The target was elongation factor Ts from the Patescibacteria group.

Target sequence: MATIDQIKELREATGISISECKKALEEAEGNSEKARELLKKWGKEVAEKKQAREVGEGVVASYLHSTGKLGALVDVRCETDFVARSPEFKVLCHELALQVASMNPQNTEEFLSQPYVKDPSYQVRDLVNTYIARLGENIVVKQFSRLEI

Starting minibinder, 78 residues: SRRAELQREARAAIRKFKRYRARVEALRARGELTEEEEIELAEATDQVFVYLGNLRVVADRAGLDGRRLYRRYMRMMR

Co-folded model of the target and the binder:
């Protein structure tokens, strides 16, 4: 049985909608670990089908630490302006910029392979894949920069 | 030395993690939050994770187990 606390925790960790988190927990019979694995599996399956799609839209998202001494920019692309302006895409982009600031990746391949700082059972690529599945469009991290003084 | 520098960086990350964790706890202990307090909660939560990630990276550079340290300090959030 999925609890409200379990659903909330899974949503906070993955960025996925409450309804999808509830669905995964129900299929996993209340097992949070199994639910996380189901969400990764579903996202990977959808992302594989979309990976060849061209991405012509997107945003540059930023994270600037309140000290003013650490910041990151991330270039995240998707297929349409509708998705680029959506709240869900903006949440993903914020999390990606925060991840760059937090874990200091040196290149895109390393970045996508990093453990996601808010839920290390996921790699960053798994997080992106779940949003590809949720939003129905290909999403690509093109580039990023990090500055620290 | 390099090891001493990395240890200072790790201790600084831990101190900042604890500070922002305390702020998150204080905000969550309030009932309904104002819009300004919700923004502050979101920002403080992000800072907790930035410092956990910084700690993990610094620990790995120092030859320690960054994943184990991450798990130890993450448990303090419960």
């Amino acid at each position: 049985m999925a609890t409200i606390d379990q659903i909330k925790e899974l949503r906070e960790a993955t960025g996925i909608s409450i309804s999808e988190c509830k669905k995964a927990l129900e299929e996993a019979e209340g097992n949070s670990e199994k639910a996380r694995e189901l969400l990764k599996k579903w996202g990977k399956e959808v992302a594989e089908k979309k990976q060849a799609r061209e991405v012509g839209e997107g945003v540059v998202a930023s994270y600037l630490h309140s000290t003013g001494k650490l910041g990151a920019l991330v270039d995240v692309r998707c297929e349409t302006d509708f998705v680029a302006r959506s709240p869900e895409f903006k949440v993903l982009c914020h999390e990606l910029a925060l991840q760059v600031a937090s874990m200091n990746p040196q290149n895109t391949e390393e970045f996508l392979s990093q453990p996601y700082v808010k839920d290390p059972s996921y790699q960053v690529r798994d997080l992106v894949n779940t949003y590809i599945a949720r939003l129905g469009e290909n999403i690509v991290v093109k580039q990023f920069s990090r500055l620290e003084i | 030395s390099r090891r001493a520098e990395l240890q200072r960086e790790a201790r600084a990350a831990i101190r900042k993690f604890k500070r922002y964790r305390a702020r998150v706890e204080a905000l969550r202990a309030r009932g309904e939050l104002t819009e300004e307090e919700e923004i502050e909660l979101a920002e403080a939560t992000d800072q907790v994770f930035v410092y956990l990630g910084n700690l993990r990276v610094v620990a790995d550079r120092a030859g320690l187990d960054g994943r184990r340290l991450y798990r130890r300090y993450m448990r303090m959030m419960r």

All structures and effects described here were computed rather than measured, each effect reflecting how a structure prediction model rated the interface.

The first variant, D46W in binder helix 2, was predicted to impair binding severely. D46 had formed a hydrogen bond with target H94 and a salt bridge with target K118, while lying against L98 and near the like-charged E95. With tryptophan, the binder could not be placed reliably, perhaps because a bulky neutral ring cannot replace those polar links. The starting design remained the incumbent, the best design so far.

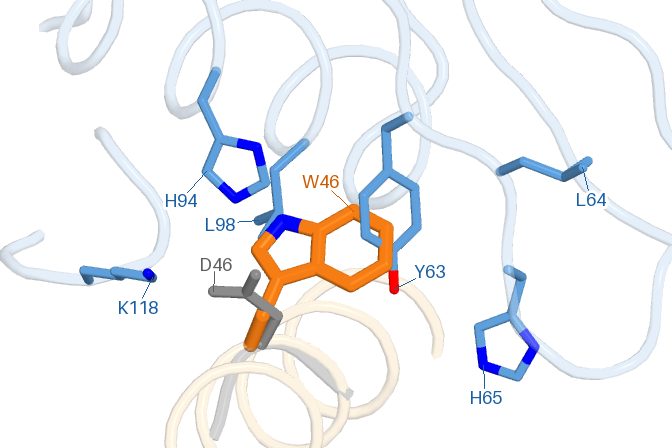
D46W overlaid on the earlier pose near target H94, L98 and K118, with the old side chain gray, the new one orange and target residues blue. Each close-up shows one of several predicted models, with close polar atoms joined by dashes; the text counts only contacts that most of the models share.

Predicted affinity fell sharply when Y20R in helix 1 was combined with D46V, G53V and V57D in helix 2. Binder Y20 and G53 had only grazed the target, whereas V57 had rested on target M103. No dependable binding mode emerged. Losing the D46 carboxylate or putting a charge against methionine could have hurt, but no single swap could be blamed.

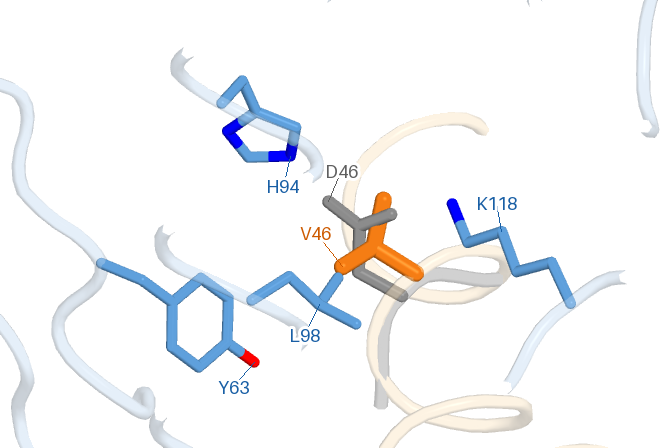
D46V beside target Y63, H94, L98 and K118.

With F49Q in helix 2, the modelled interface deteriorated greatly. The phenylalanine ring had lain against target V117 and K118, and without it the binder's position became uncertain. Glutamine was probably too polar to cover the valine and the hydrocarbon part of the lysine.

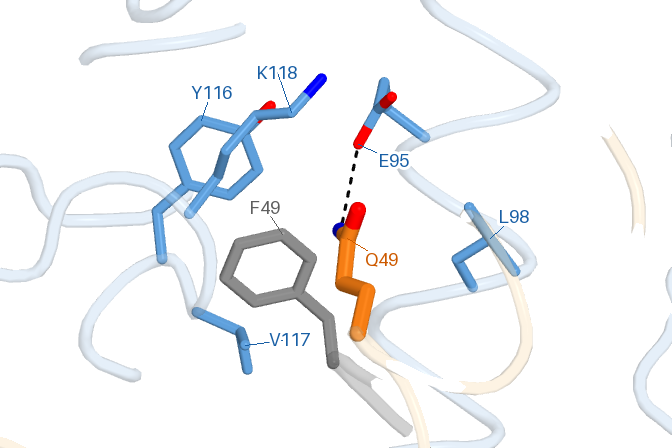
F49Q with target L98, V117 and K118.

Y70H, in helix 3, increased predicted affinity. Tyrosine had hydrogen-bonded to the backbone of target V117 and touched P120. Histidine kept both contacts and also nestled against V117, suggesting that the smaller ring fitted this loop more closely. This variant became the incumbent.

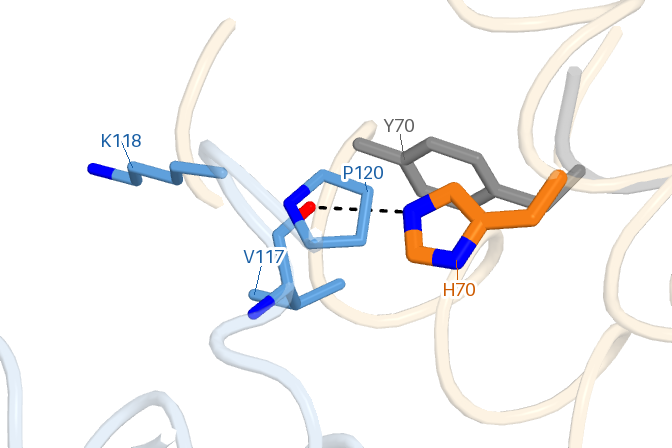
Y70H next to target V117, K118 and P120.

The D46H variant was expected to be a far weaker binder. The aspartate's links to target H94 and K118 gave way to an unreliable complex. Histidine can form hydrogen bonds, but it is larger and lacks the negative charge, and either difference may have mattered.

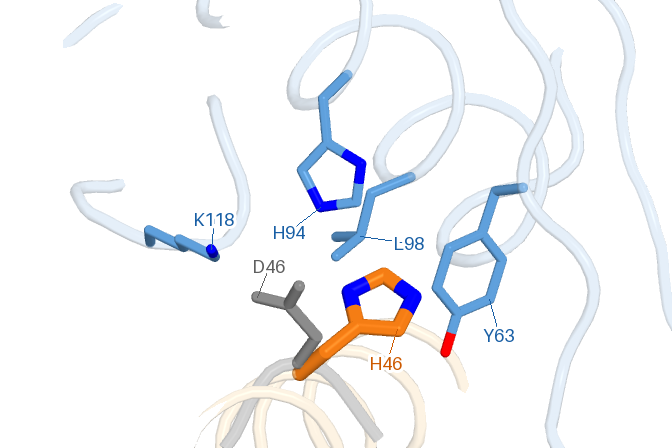
D46H among target Y63, H94, L98 and K118.

R61E in helix 2 left predicted affinity about the same and was not kept. Arginine had only brushed target N104, and glutamate found no lasting partner, so the charge reversal apparently lay outside the important surface. Binder Y20 also lost a contact with target H65.

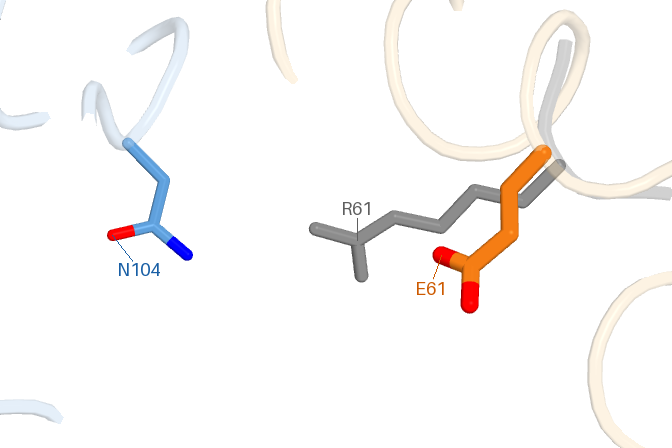
R61E near target N104.

Swapping in G53H caused a large drop in predicted affinity. In the incumbent, this helix 2 glycine hydrogen-bonded through its backbone to target S102. The variant had no trustworthy placement, plausibly because such a close approach left no room for a ring.

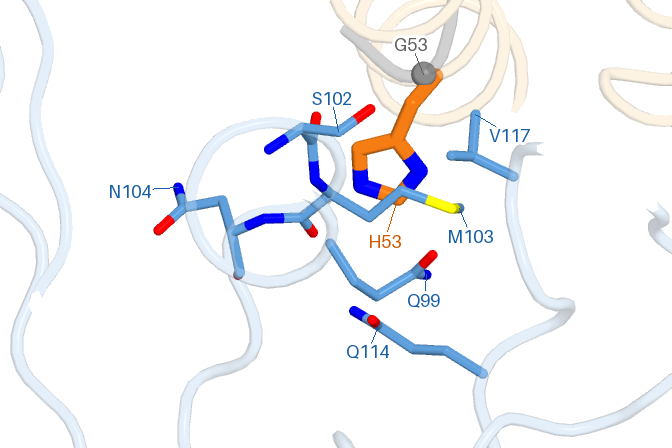
G53H with target S102, M103 and V117.

The modelled interface was essentially as good with M74Q in helix 3. Methionine had skimmed target V117, K118 and P120, while glutamine hydrogen-bonded to the K118 backbone. That bond may only have repaid the cost of taking an amide out of water. The incumbent retained M74.

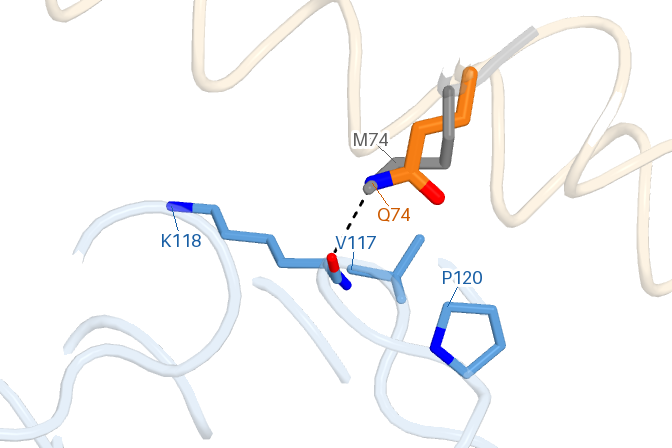
M74Q alongside target V117, K118 and P120.

D46Y was predicted to impair binding heavily. No credible complex remained once the partner of target H94 and K118 was replaced. Tyrosine's hydroxyl, uncharged and at the far end of a ring, was presumably a poor substitute for a short carboxylate.

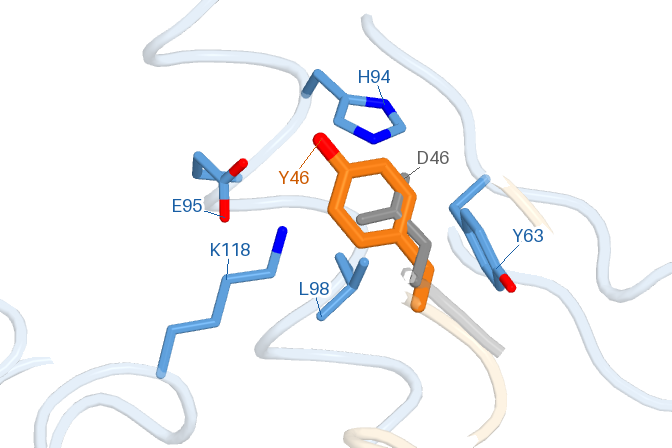
D46Y near target H94, E95, L98 and K118.

The modelled interface improved with Q47E in helix 2. Like glutamine, glutamate leaned on target H65 and hydrogen-bonded to S66, but it added a bond to the S66 backbone. A carboxylate accepts hydrogen bonds at both oxygens, which likely suited a loop offering a hydroxyl and a backbone NH. Q47E joined Y70H in the incumbent.

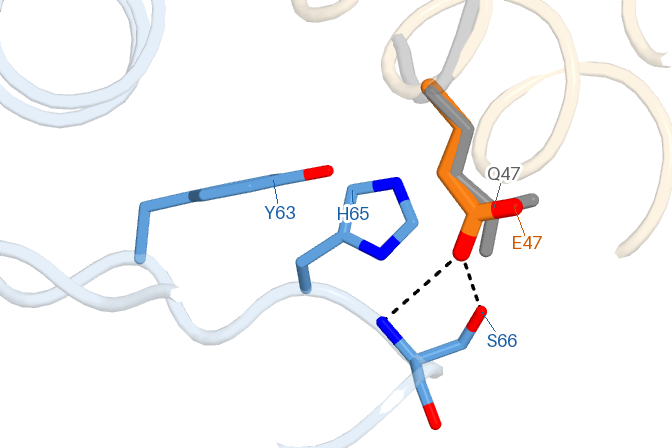
Q47E beside target Y63, H65 and S66.

Together, A10L in helix 1, N54K and V58A in helix 2, and M74F in helix 3 increased predicted affinity. K54 gave up the asparagine's side-chain bonds to the backbone of target A101 and S102 but kept the bond between its own backbone and that of S102. It also formed a salt bridge with target E148, despite the positive R146 nearby. Binder positions 10 and 58 had no persistent contact before or after, F74 lay against target K118 as methionine had, and binder L52 newly reached target V117. The salt bridge was a plausible contributor, though no variant isolated it. All four swaps were carried forward.

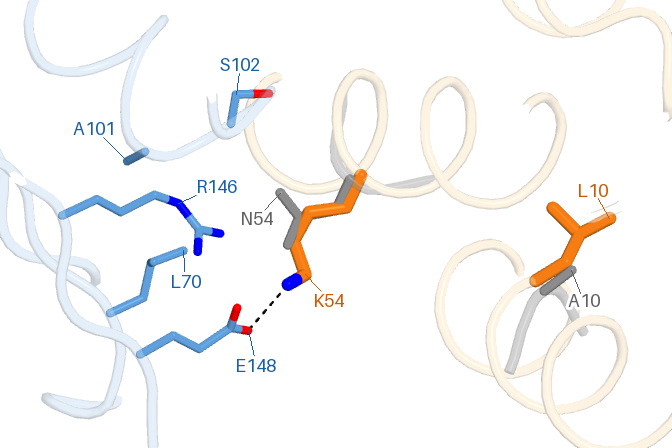
N54K and A10L, shown with target A101, S102, R146 and E148.

D46N decreased predicted affinity relative to the new incumbent. Asparagine sat against target Y63 and L98 but lost the hydrogen bond to H94 and the salt bridge to K118. Since the two side chains are nearly the same size, this pointed to the carboxylate itself as valuable. The heavier losses with aromatic residues suggested an added penalty for bulk.

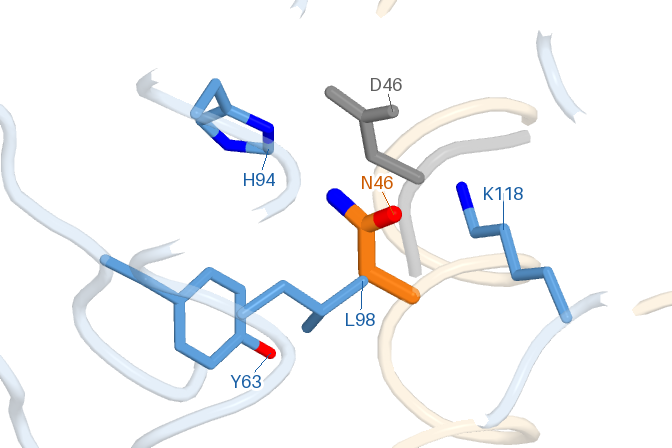
D46N with target Y63, H94, L98 and K118.

Predicted affinity barely moved with F74K, and the incumbent stood. Lysine preserved the contact with target K118 and added a hydrogen bond to its backbone, while binder V50 lost touch with target L98. Position 74 did not appear to need an aromatic ring.

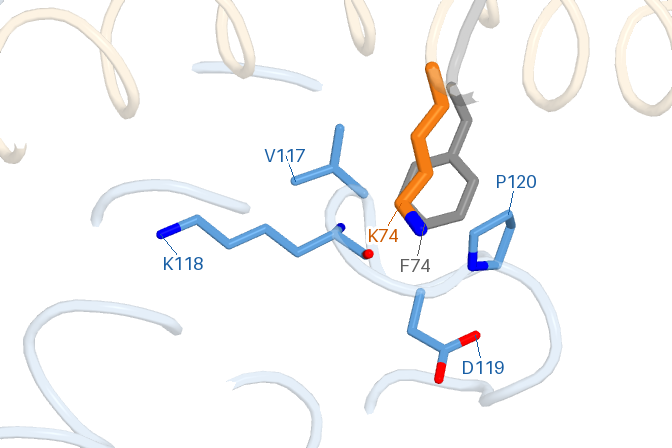
F74K next to target V117, K118, D119 and P120.

A much weaker binder was expected from G53Y. Where glycine had bonded to target S102, tyrosine left the docking unresolved. As with histidine, a large side chain probably held helix 2 away from the target.

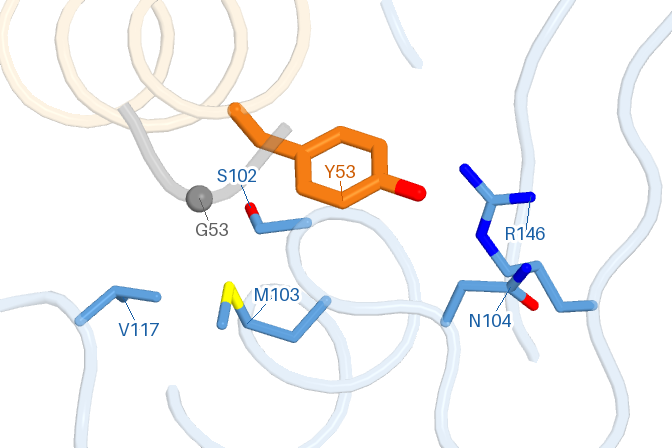
G53Y among target S102, M103, N104 and V117.

F74L made no appreciable difference to predicted binding and was set aside. Leucine touched target P120 instead of K118. Binder D46 gained contact with target Y63, as did binder R56 with target M103, while binder Y20 left target H65. D46 also lost both its salt bridge to target K118 and its proximity to the repelling E95. These changes may have offset each other, and the salt bridge alone seemed not to explain the value of D46.

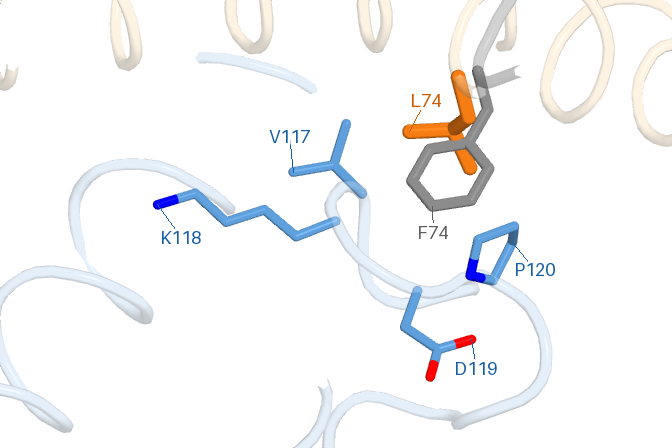
F74L near target K118 and P120.

The combination of V50L, G53Q, R56H and F74M made the modelled interface deteriorate drastically. Binder V50 had fitted against target Y63, H65 and L98, and binder R56 against target P115, but the variant found no convincing position. Crowding at position 53 would match the other glycine swaps, although the four effects could not be separated.

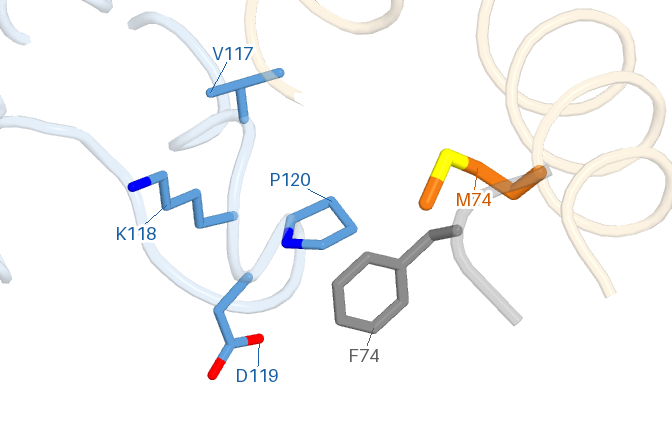
F74M beside target V117, K118, D119 and P120.

With Y20F in helix 1, predicted affinity held steady, and the incumbent kept tyrosine. Phenylalanine no longer touched target H65, which instead hydrogen-bonded to binder Y51. Binder D46 gained contact with target Y63, while binder E47, V50 and L52 each gave up an interaction. The contacts did not explain why these losses cost so little.

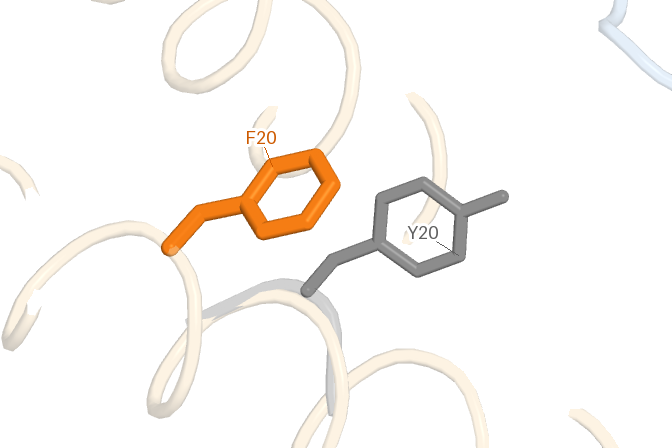
Y20F, with no target residue close enough to be drawn.

F49E, V50N, H70D and F74Y were jointly predicted to impair binding severely. The old side chains had covered target Y63, H65 and L98 and the loop from V117 to P120, and the new ones yielded no reliable arrangement. Placing acids and an amide on largely nonpolar contacts was a likely cause, with each swap's share unknown.

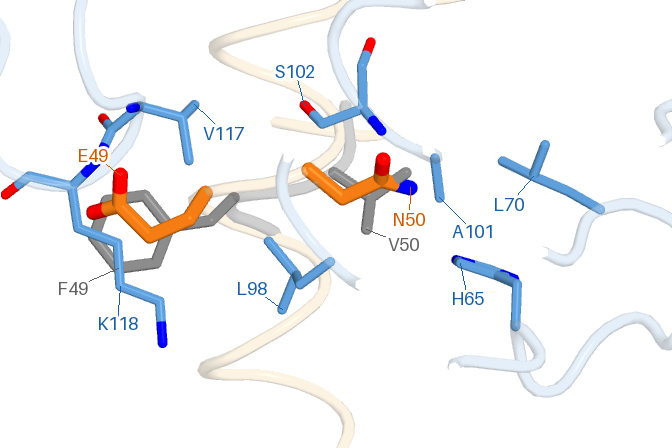
V50N and F49E with target H65, L98, S102, V117 and K118.

The F49Y variant was expected to bind about as well as the incumbent and did not replace it. Tyrosine kept the backbone hydrogen bond to target S102 and the contacts with V117 and K118. Elsewhere, binder R78 gained a salt bridge to target E9, and binder V50 parted from target L98. Set against F49Q, this suggested that the ring was the useful feature.

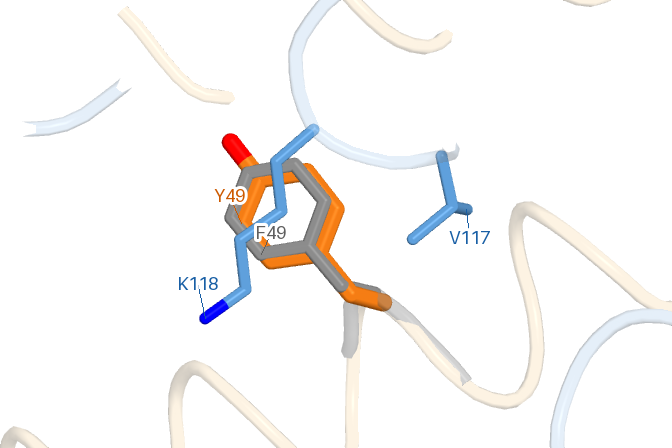
F49Y against target V117 and K118.

The best design overall carried A10L, Q47E, N54K, V58A, Y70H and M74F. Its interface was modelled with confidence, and its predicted affinity was far above that of the start.

Final sequence: SRRAELQRELRAAIRKFKRYRARVEALRARGELTEEEEIELAEATDEVFVYLGKLRVAADRAGLDGRRLHRRYFRMMR

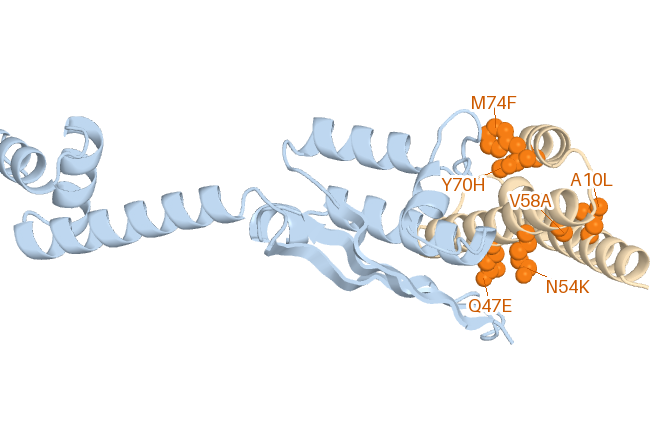
The whole final complex, with the target pale blue, the binder pale orange and side chains that differ from the start as orange spheres.

The predictions favored an interface carried by binder helix 2. It called for aspartate at 46 facing target H94 and K118, an aromatic ring at 49 over target V117 and K118, and glycine at 53 beside target S102. Glutamate at 47 was preferred to glutamine near target H65 and S66. Valines at 50 and 57 supplied nonpolar contacts and lysine at 54 paired with target E148, though these positions were changed only in combinations. On helix 3, histidine at 70 suited the target loop around V117 and P120 better than tyrosine, while binder positions 20, 61 and 74 tolerated the single swaps tried. The changes to avoid, by these predictions, were removing the carboxylate or adding bulk at 46, replacing the ring at 49 with a flexible polar side chain, and putting a large residue at 53.